Nanobody swaps against a Demequina MarR regulator

An exposed phenylalanine on one helix marked this site, flanked by small aliphatic side chains and, farther off, acids and arginines. It belonged to the target, a MarR family winged helix-turn-helix transcriptional regulator from Demequina. All structures and binding outcomes here were computed predictions, with nothing measured at the bench.

Target sequence: MDDVDRLDALARMLDRALTRAFESALADRSTTSAEFVMLSVLAAADGPLAWEAVEARLPVGYTPARATDAWNGLEAGGWAAEVDGRHVATDEGLEALEALHGEIERLHDHARDGISDEDYAVAVRVLRTMRDNVED

Starting nanobody: EVQLVESGGGLVQPGGSLRLSCTASGMISGISSMGWYRQAPGNQRELAATILSGGVKDYADSVKGRFTISRDKNTVYLQMNSLKPEDTAVYYCHLNLWVTSDFSFEYWGQGTQVTVSS

Modelled complex:
Amino acid sequence: MDDVDRLDALARMLDRALTRAFESALADRSTTSAEFVMLSVLAAADGPLAWEAVEARLPVGYTPARATDAWNGLEAGGWAAEVDGRHVATDEGLEALEALHGEIERLHDHARDGISDEDYAVAVRVLRTMRDNVED
Amino acid sequence: EVQLVESGGGLVQPGGSLRLSCTASGMISGISSMGWYRQAPGNQRELAATILSGGVKDYADSVKGRFTISRDKNTVYLQMNSLKPEDTAVYYCHLNLWVTSDFSFEYWGQGTQVTVSS
Repeated sequence: MDDVDRLDALARMLDRALTRAFESALADRSTTSAEFVMLSVLAAADGPLAWEAVEARLPVGYTPARATDAWNGLEAGGWAAEVDGRHVATDEGLEALEALHGEIERLHDHARDGISDEDYAVAVRVLRTMRDNVED
Repeated sequence: EVQLVESGGGLVQPGGSLRLSCTASGMISGISSMGWYRQAPGNQRELAATILSGGVKDYADSVKGRFTISRDKNTVYLQMNSLKPEDTAVYYCHLNLWVTSDFSFEYWGQGTQVTVSS
């Protein structure tokens, strides 16, 4: 099997292409990936979060500086607010998040153009199985 | 936090049917998949059926043709027909909320027992 035709190489190339398109869609809405992640954390919470709870919910690799920069961006844009040490997405932030999810759904629908449901399901199952085989 | 409320499990004879349901409560945006995993005593948890955001359905080979998954907004259903003793397991509702390619929120129900007893 050639390196170009290996499934892991193709998956990485697809991930890069989707990530670029995703970041472009965010940038069109004046949003960074870190801001989108933090907004998603706030929206998924049951209620307002103390800062430590926000940080604890972020993915691995978020330094305190990166988290602070994302918060500052959200707050400056009116998508998040702090009241008495509690952090929330605003109504405007929730509306923006919903709109961004719509754009992302359209991107992923476009990526599936010309692919049958059966083929797509097989691809998902194959990738899931390969991941499970190599994880401890 | 998102909570998954499951119902529909129980005891049934071989050849019988059950319908499982699971509703995700809370603020839900970005669902990438909802579905059911099952775990029999002494075994690892395994996928039974899932429905992806685009409507694509995926089933374990052992349940194809007998189980049907469907989704209406935040609720997923599993119609389980022609049940066999080997379908006996705890069935866990599973929800994945996609955020980025390497970050998602994953939620599990408390599980509902399905017992198929001859």

Numbering ran sequentially along each chain, without an antibody scheme. Each round compared a variant with the parent sequence, the best design so far. Swapped residues were always the nanobody's, and the partners they touched were the target's.

Round 1 combined Ser29Glu, Ser53Thr and Phe103Trp. Ser29 had hydrogen-bonded to target His101, Ser53 had grazed Arg112, and Phe103 in CDR3 had rested on Val37, Val41 and Pro59. Scoring the swaps suggested much poorer binding. No reliable pose emerged, leaving no contacts to explain the loss.

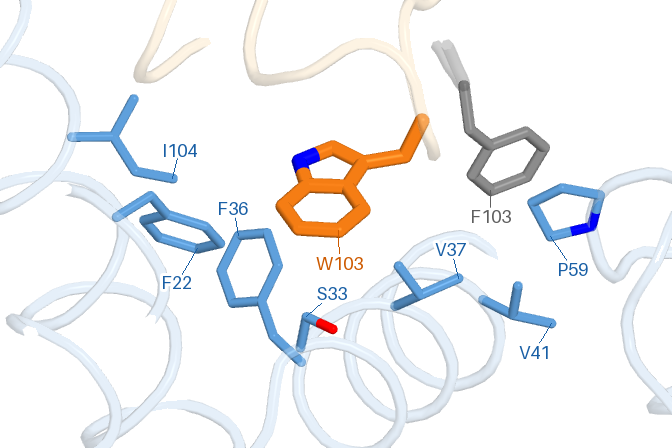
Phe103Trp near target Val37, Val41 and Pro59, with the old side chain gray, the new one orange and target residues blue. Each close-up shows one of several predicted models, with close polar atoms joined by dashes; the description keeps to bonds found in a majority of the models.

Round 2 paired Val56Ile with Tyr107Asn. Val56 in CDR2 had lain against target Asp117, Tyr120 and Ala121, while Tyr107 had brushed Ala44. When these entered the parent sequence, predicted binding was essentially unchanged, and the parent stayed. Ile56 kept Asp117 and Tyr120, and Asn107 had no lasting partner, suggesting that both positions had some latitude.

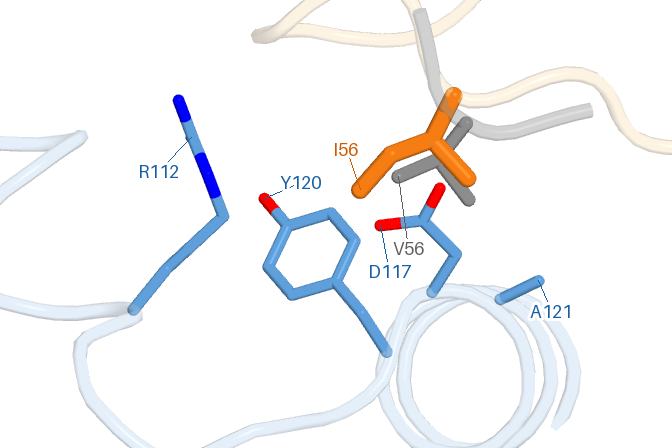
Val56Ile beside target Asp117, Tyr120 and Ala121.

Round 3 brought Val56Arg, at the same Tyr120 patch, and Asp58Trp, replacing an acid salt-bridged to target Arg125 and Arg128. The model suggested that they left affinity far lower. The complex could not be placed with confidence, so crowding by two large side chains remained a guess.

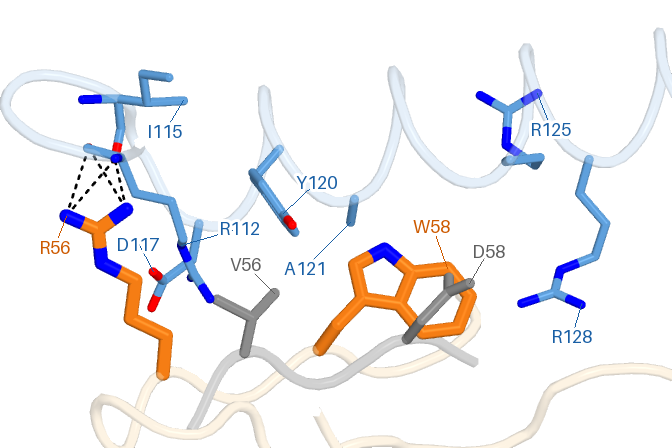
Val56Arg and Asp58Trp near target Tyr120, Arg125 and Arg128.

Round 4 tried Phe103Tyr and Phe105Met. These CDR3 rings shared target Val41, with Phe105 also covering Ser40 and Ala44. The prediction pointed to poorer binding. Tyr103 kept its packing and added a hydrogen bond to the Arg57 backbone, but Met105 lost Val41. A flexible chain may have covered this shallow surface less well than a ring.

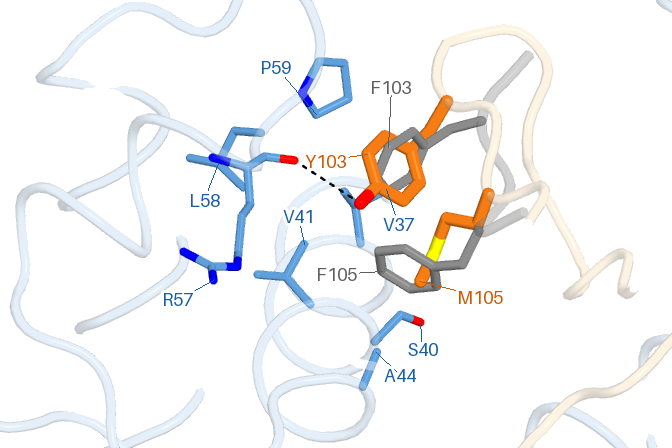
Phe103Tyr and Phe105Met near target Val41, Ala44, Arg57 and Pro59.

Round 5 made Ser29His, Ser53Trp and Phe103Glu, at the positions facing target His101, Arg112 and the Val37 patch, respectively. With these in place, modelled binding weakened. His29 met Glu98 and His101, and Trp53 spread over Glu105 and His108 with a hydrogen bond to Asp109. Glu103 retained only Pro59, so lost hydrophobic cover plausibly outweighed those gains.

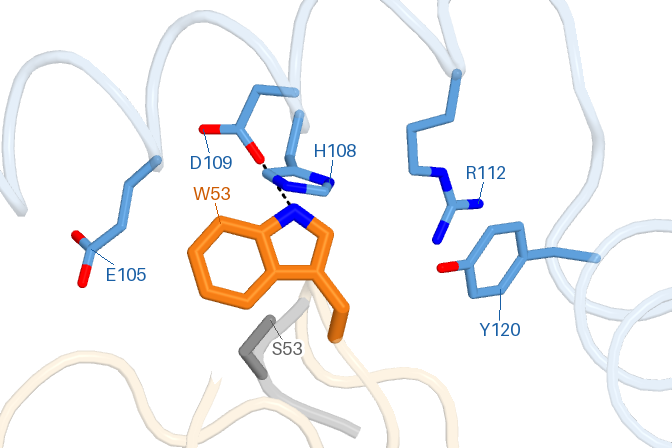
Ser53Trp beside target Glu105, His108, Asp109 and Arg112.

Round 6 joined Gly54Asp to Phe103Trp. Gly54 in CDR2 had only skimmed target Arg112, and Phe103 still covered the two valines and Pro59. Predicted affinity fell sharply, and no dependable pose formed. Both Trp103 variants had now behaved this way, hinting that the indole was too large, although it was never tested alone.

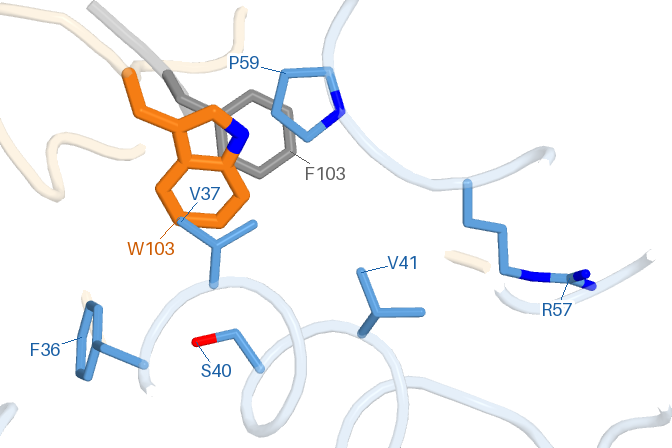
Phe103Trp near target Val37, Val41 and Pro59.

Round 7 tested Met27Phe, Gly30Val and Phe105Leu. In CDR1, Met27 had touched target Leu94 and Gly30 had grazed His101, while Phe105 lay over Ser40, Val41 and Ala44. Scoring suggested far poorer binding. Phe27 reached Ala43, Leu97 and His101, but Val30 and Leu105 made only glancing contact, and Ser29 lost its hydrogen bond. Both a disturbed CDR1 and the missing ring could have contributed.

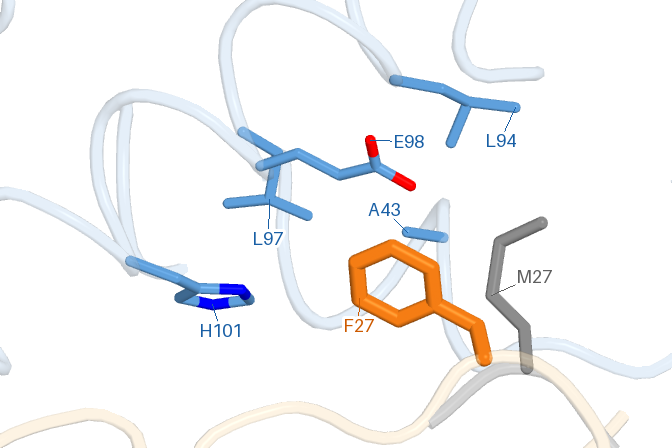
Met27Phe among target Ala43, Leu94, Leu97 and His101.

Round 8 introduced Trp98Ala and Phe103Val. Trp98 in CDR3 had leaned on target Phe22, the site's exposed phenylalanine, and Ile104, while Phe103 covered the Val37 patch. Computed binding weakened. Ala98 held no steady contact, Val103 reached only Pro59, and Phe105 slipped off Ser40 and Ala44. The smaller side chains apparently could not span these nonpolar surfaces.

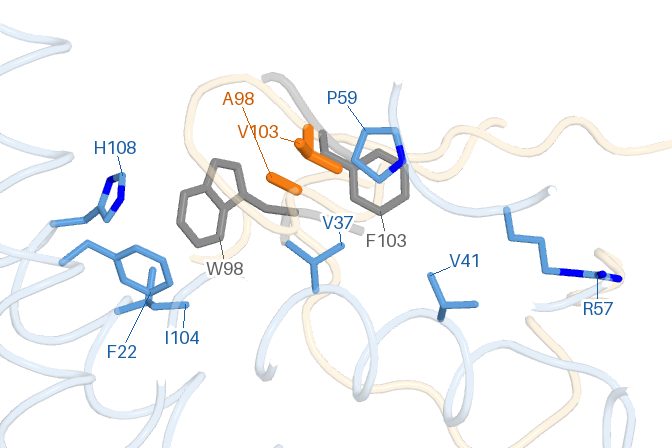
Trp98Ala and Phe103Val near target Phe22, Val37, Pro59 and Ile104.

Round 9 combined Ser53Tyr, Asp58Tyr and Ser101Pro. Ser53 had scarcely met target Arg112, Asp58 had paired with Arg125 and Arg128, and Ser101 had hydrogen-bonded to Asp15. The model put affinity higher than before, and this became the parent sequence. Tyr53 lay along Glu105, His108 and Asp109, hydrogen-bonding to Asp109 and the Glu105 backbone. Tyr58 covered Ala121, Val124 and Arg125, and Pro101 met Phe22. Added packing probably helped, though no single swap could be credited.

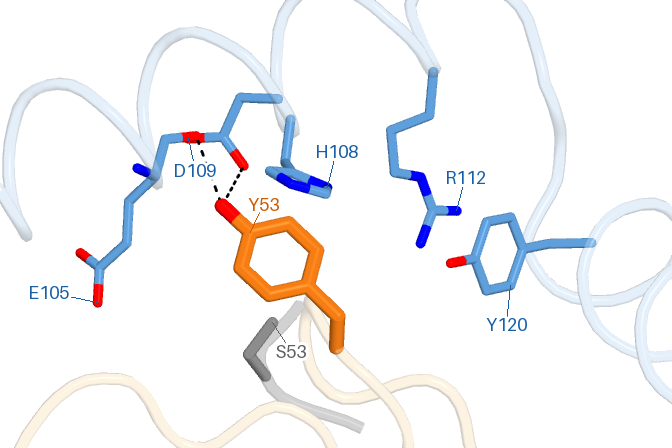
Ser53Tyr beside target Glu105, His108 and Asp109.

Round 10 paired Gly54Tyr with Trp98Tyr. Gly54 had grazed target Arg112, and Trp98 now sat on Ile104 and His108. Scoring indicated poorer binding. Tyr98 kept Ile104 and hydrogen-bonded to His108, while Tyr54 reached His108, Asp109, Arg112 and Tyr120. However, Leu52 lost Val124 and Tyr53 lost its bond to the Glu105 backbone, so bulk at 54 may have displaced its neighbours.

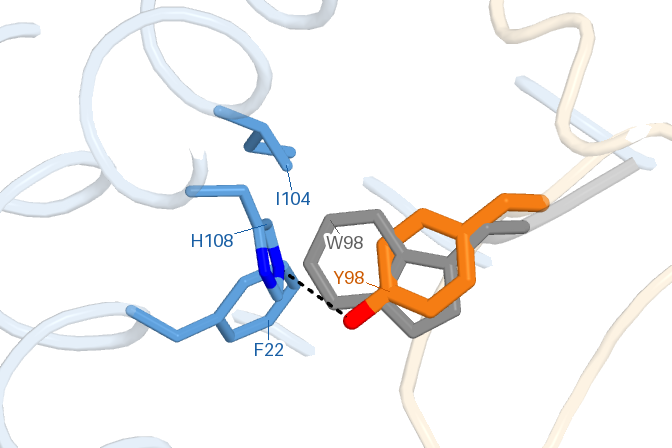
Trp98Tyr near target Phe22, Ile104 and His108.

Round 11 made Leu52Gln and Tyr53Glu in CDR2. Leu52 had nestled against target Tyr120 and Val124, and Tyr53 against Glu105, His108 and Asp109. Predicted binding was greatly weakened. Gln52 hardly reached its partners, while Glu53 hydrogen-bonded to His108 but sat against Glu105. Lost nonpolar packing and an acid among acids were both plausible costs.

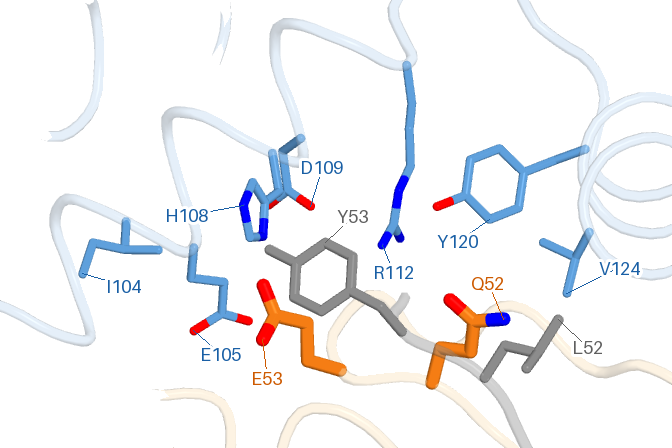
Leu52Gln and Tyr53Glu near target Glu105, His108, Tyr120 and Val124.

Round 12 tried Ile28Thr, Tyr53Ser and Tyr58Asp. Ile28 in CDR1 had no regular partner, while the tyrosines covered the target's Glu105 and Arg125 patches. The model left affinity about where it was, and the parent stayed. Thr28 met Ala43, Ser53 lost contact, and Asp58 restored both salt bridges. Either the tyrosines mattered less than their contacts implied, or gains in CDR1 offset their removal.

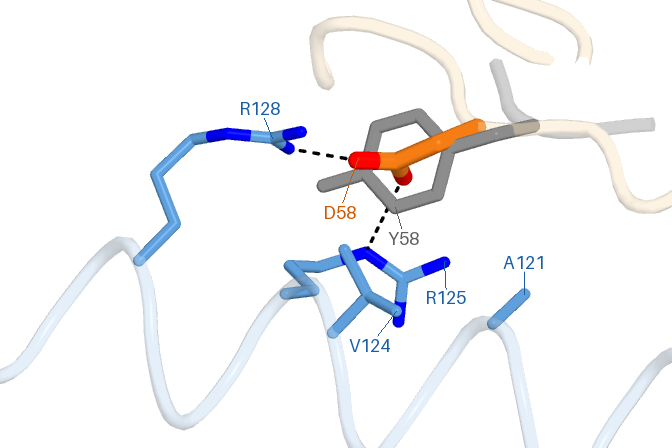
Tyr58Asp beside target Val124, Arg125 and Arg128.

Round 13 brought Tyr53Lys, Thr100Ile and Tyr107Trp. Tyr53 had lain along target Glu105, His108 and Asp109, Thr100 had touched Phe22, and Tyr107 had brushed Ala44. Scoring suggested much poorer binding. Lys53 salt-bridged to Glu105, Ile100 added Phe36 and Val37, and Trp107 stayed marginal. These contacts explained little, although packing was lost at nanobody Ser29, Leu52 and Trp98.

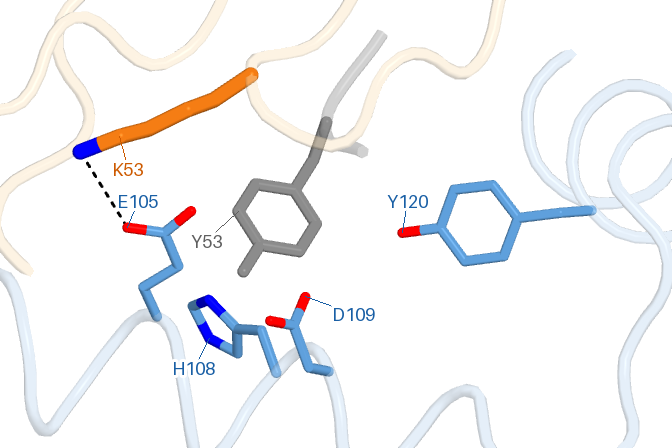
Tyr53Lys near target Glu105, His108 and Asp109.

Round 14 tested Lys57Phe and Trp98His. Lys57 in CDR2 had skimmed target Ala121, and Trp98 had covered Ile104 and His108. With both introduced, modelled binding weakened. Phe57 remained peripheral, and His98 only grazed His101 and His108. The smaller, more polar ring probably suited Ile104 poorly.

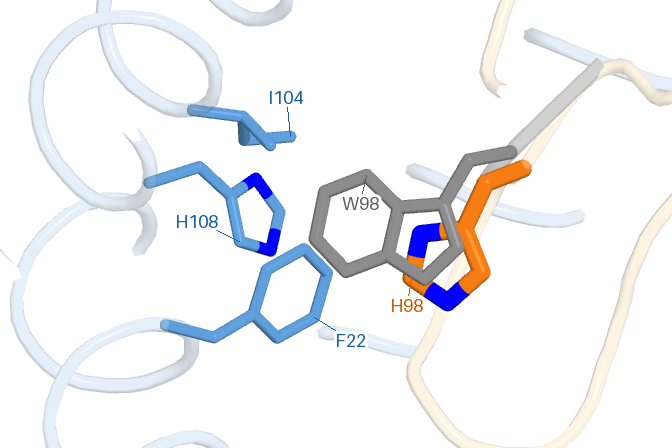
Trp98His near target Phe22, Ile104 and His108.

Round 15 paired Ser29Thr with Trp98Tyr. Ser29 had both touched and hydrogen-bonded to target His101, and Trp98 still lay on Ile104 and His108. Predicted affinity rose, and both swaps entered the parent sequence. Thr29 rested on His101 and Tyr98 on Ile104, with no new contact to explain the gain. The result did cast suspicion on Tyr54 for the loss in round 10.

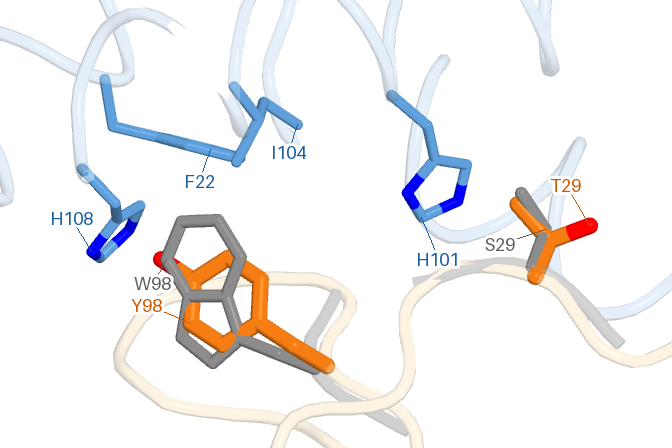
Ser29Thr and Trp98Tyr near target His101, Ile104 and His108.

Round 16 combined Gly54Asp, Val56Tyr and Phe103Tyr. Gly54 had bordered target Arg112, Val56 had touched Asp117 and Tyr120, and Phe103 had covered Val37 and Pro59. The prediction indicated far poorer binding. Asp54 paired with Arg112 but approached the like-charged Asp109, Tyr56 kept only Tyr120, and Tyr103 again bonded to the Arg57 backbone. Leu52 lost both its partners, suggesting that CDR2 had been pushed out of place.

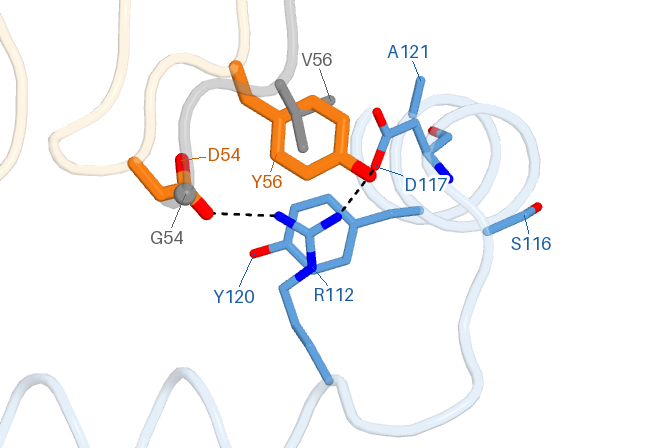
Gly54Asp and Val56Tyr near target Arg112, Asp117 and Tyr120.

Round 17 introduced Val56Lys and Tyr98Gln, replacing side chains that sat on target Asp117 and Tyr120 and on Ile104, respectively. Computed binding weakened drastically, with no trustworthy pose. Two packing residues had become flexible and polar at once, a possible cause that could not be checked against contacts.

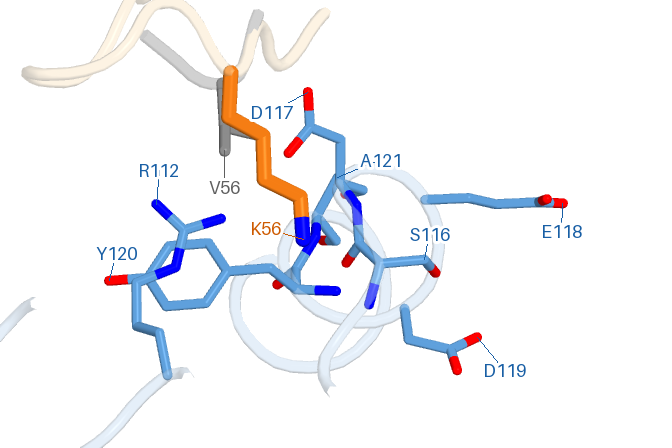
Val56Lys, laid onto the parent's pose, near target Asp117, Tyr120 and Ala121.

Round 18 made Ile28Thr and Met34Ile, at CDR1 positions without steady target contacts. The model suggested higher affinity, and both were kept. Thr28 merely brushed Ala43 and His101, and Ile34 had no lasting partner. Yet Thr29 gained hydrogen bonds to target His101, and the Gly30 backbone gained one to Glu105, while Tyr53 gave up some contact. The benefit seemed indirect, perhaps through a reshaped loop.

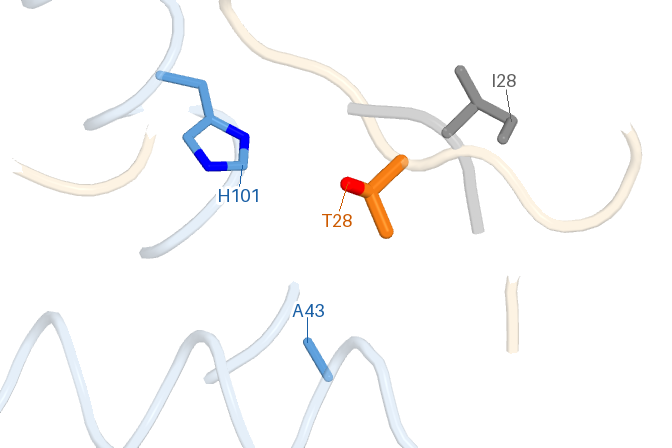
Ile28Thr near target Ala43 and His101.

That variant was the best overall, with a confidently modelled interface and far better predicted binding than the start. It carried Ile28Thr, Ser29Thr, Met34Ile, Ser53Tyr, Asp58Tyr, Trp98Tyr and Ser101Pro.

Final nanobody: EVQLVESGGGLVQPGGSLRLSCTASGMTTGISSIGWYRQAPGNQRELAATILYGGVKYYADSVKGRFTISRDKNTVYLQMNSLKPEDTAVYYCHLNLYVTPDFSFEYWGQGTQVTVSS

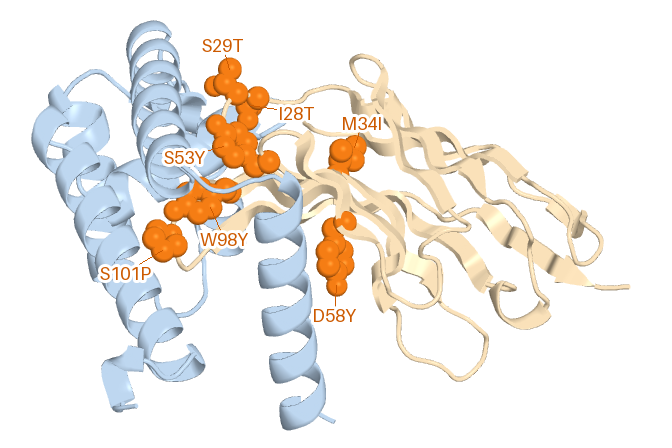
The whole final complex, with the target pale blue, the nanobody pale orange and changed side chains as orange spheres.

The predictions favored broad, mostly nonpolar cover from CDR3. That meant a large aromatic at 98 against target Ile104, Val99, Thr100 and Pro101 around Phe22 and Phe36, and phenylalanines at 103 and 105 over Val37, Pro59, Val41 and Ala44. In CDR2 they favored Leu52 and a compact aliphatic residue at 56 against target Tyr120, with glycine at 54. Tyrosines served at 53 and 58, though serine and aspartate there were tolerated alongside Thr28. In CDR1, Thr29 and the Gly30 backbone supplied hydrogen bonds to target His101 and Glu105.

Since swaps always came in groups, the cautions were inferences too. The predictions disfavored designs with small or strongly polar residues at 98, replacements for either CDR3 phenylalanine, charge at 53, 54 or 56, or bulky rings at 54 or 56. A new salt bridge did not rescue designs that lost packing elsewhere.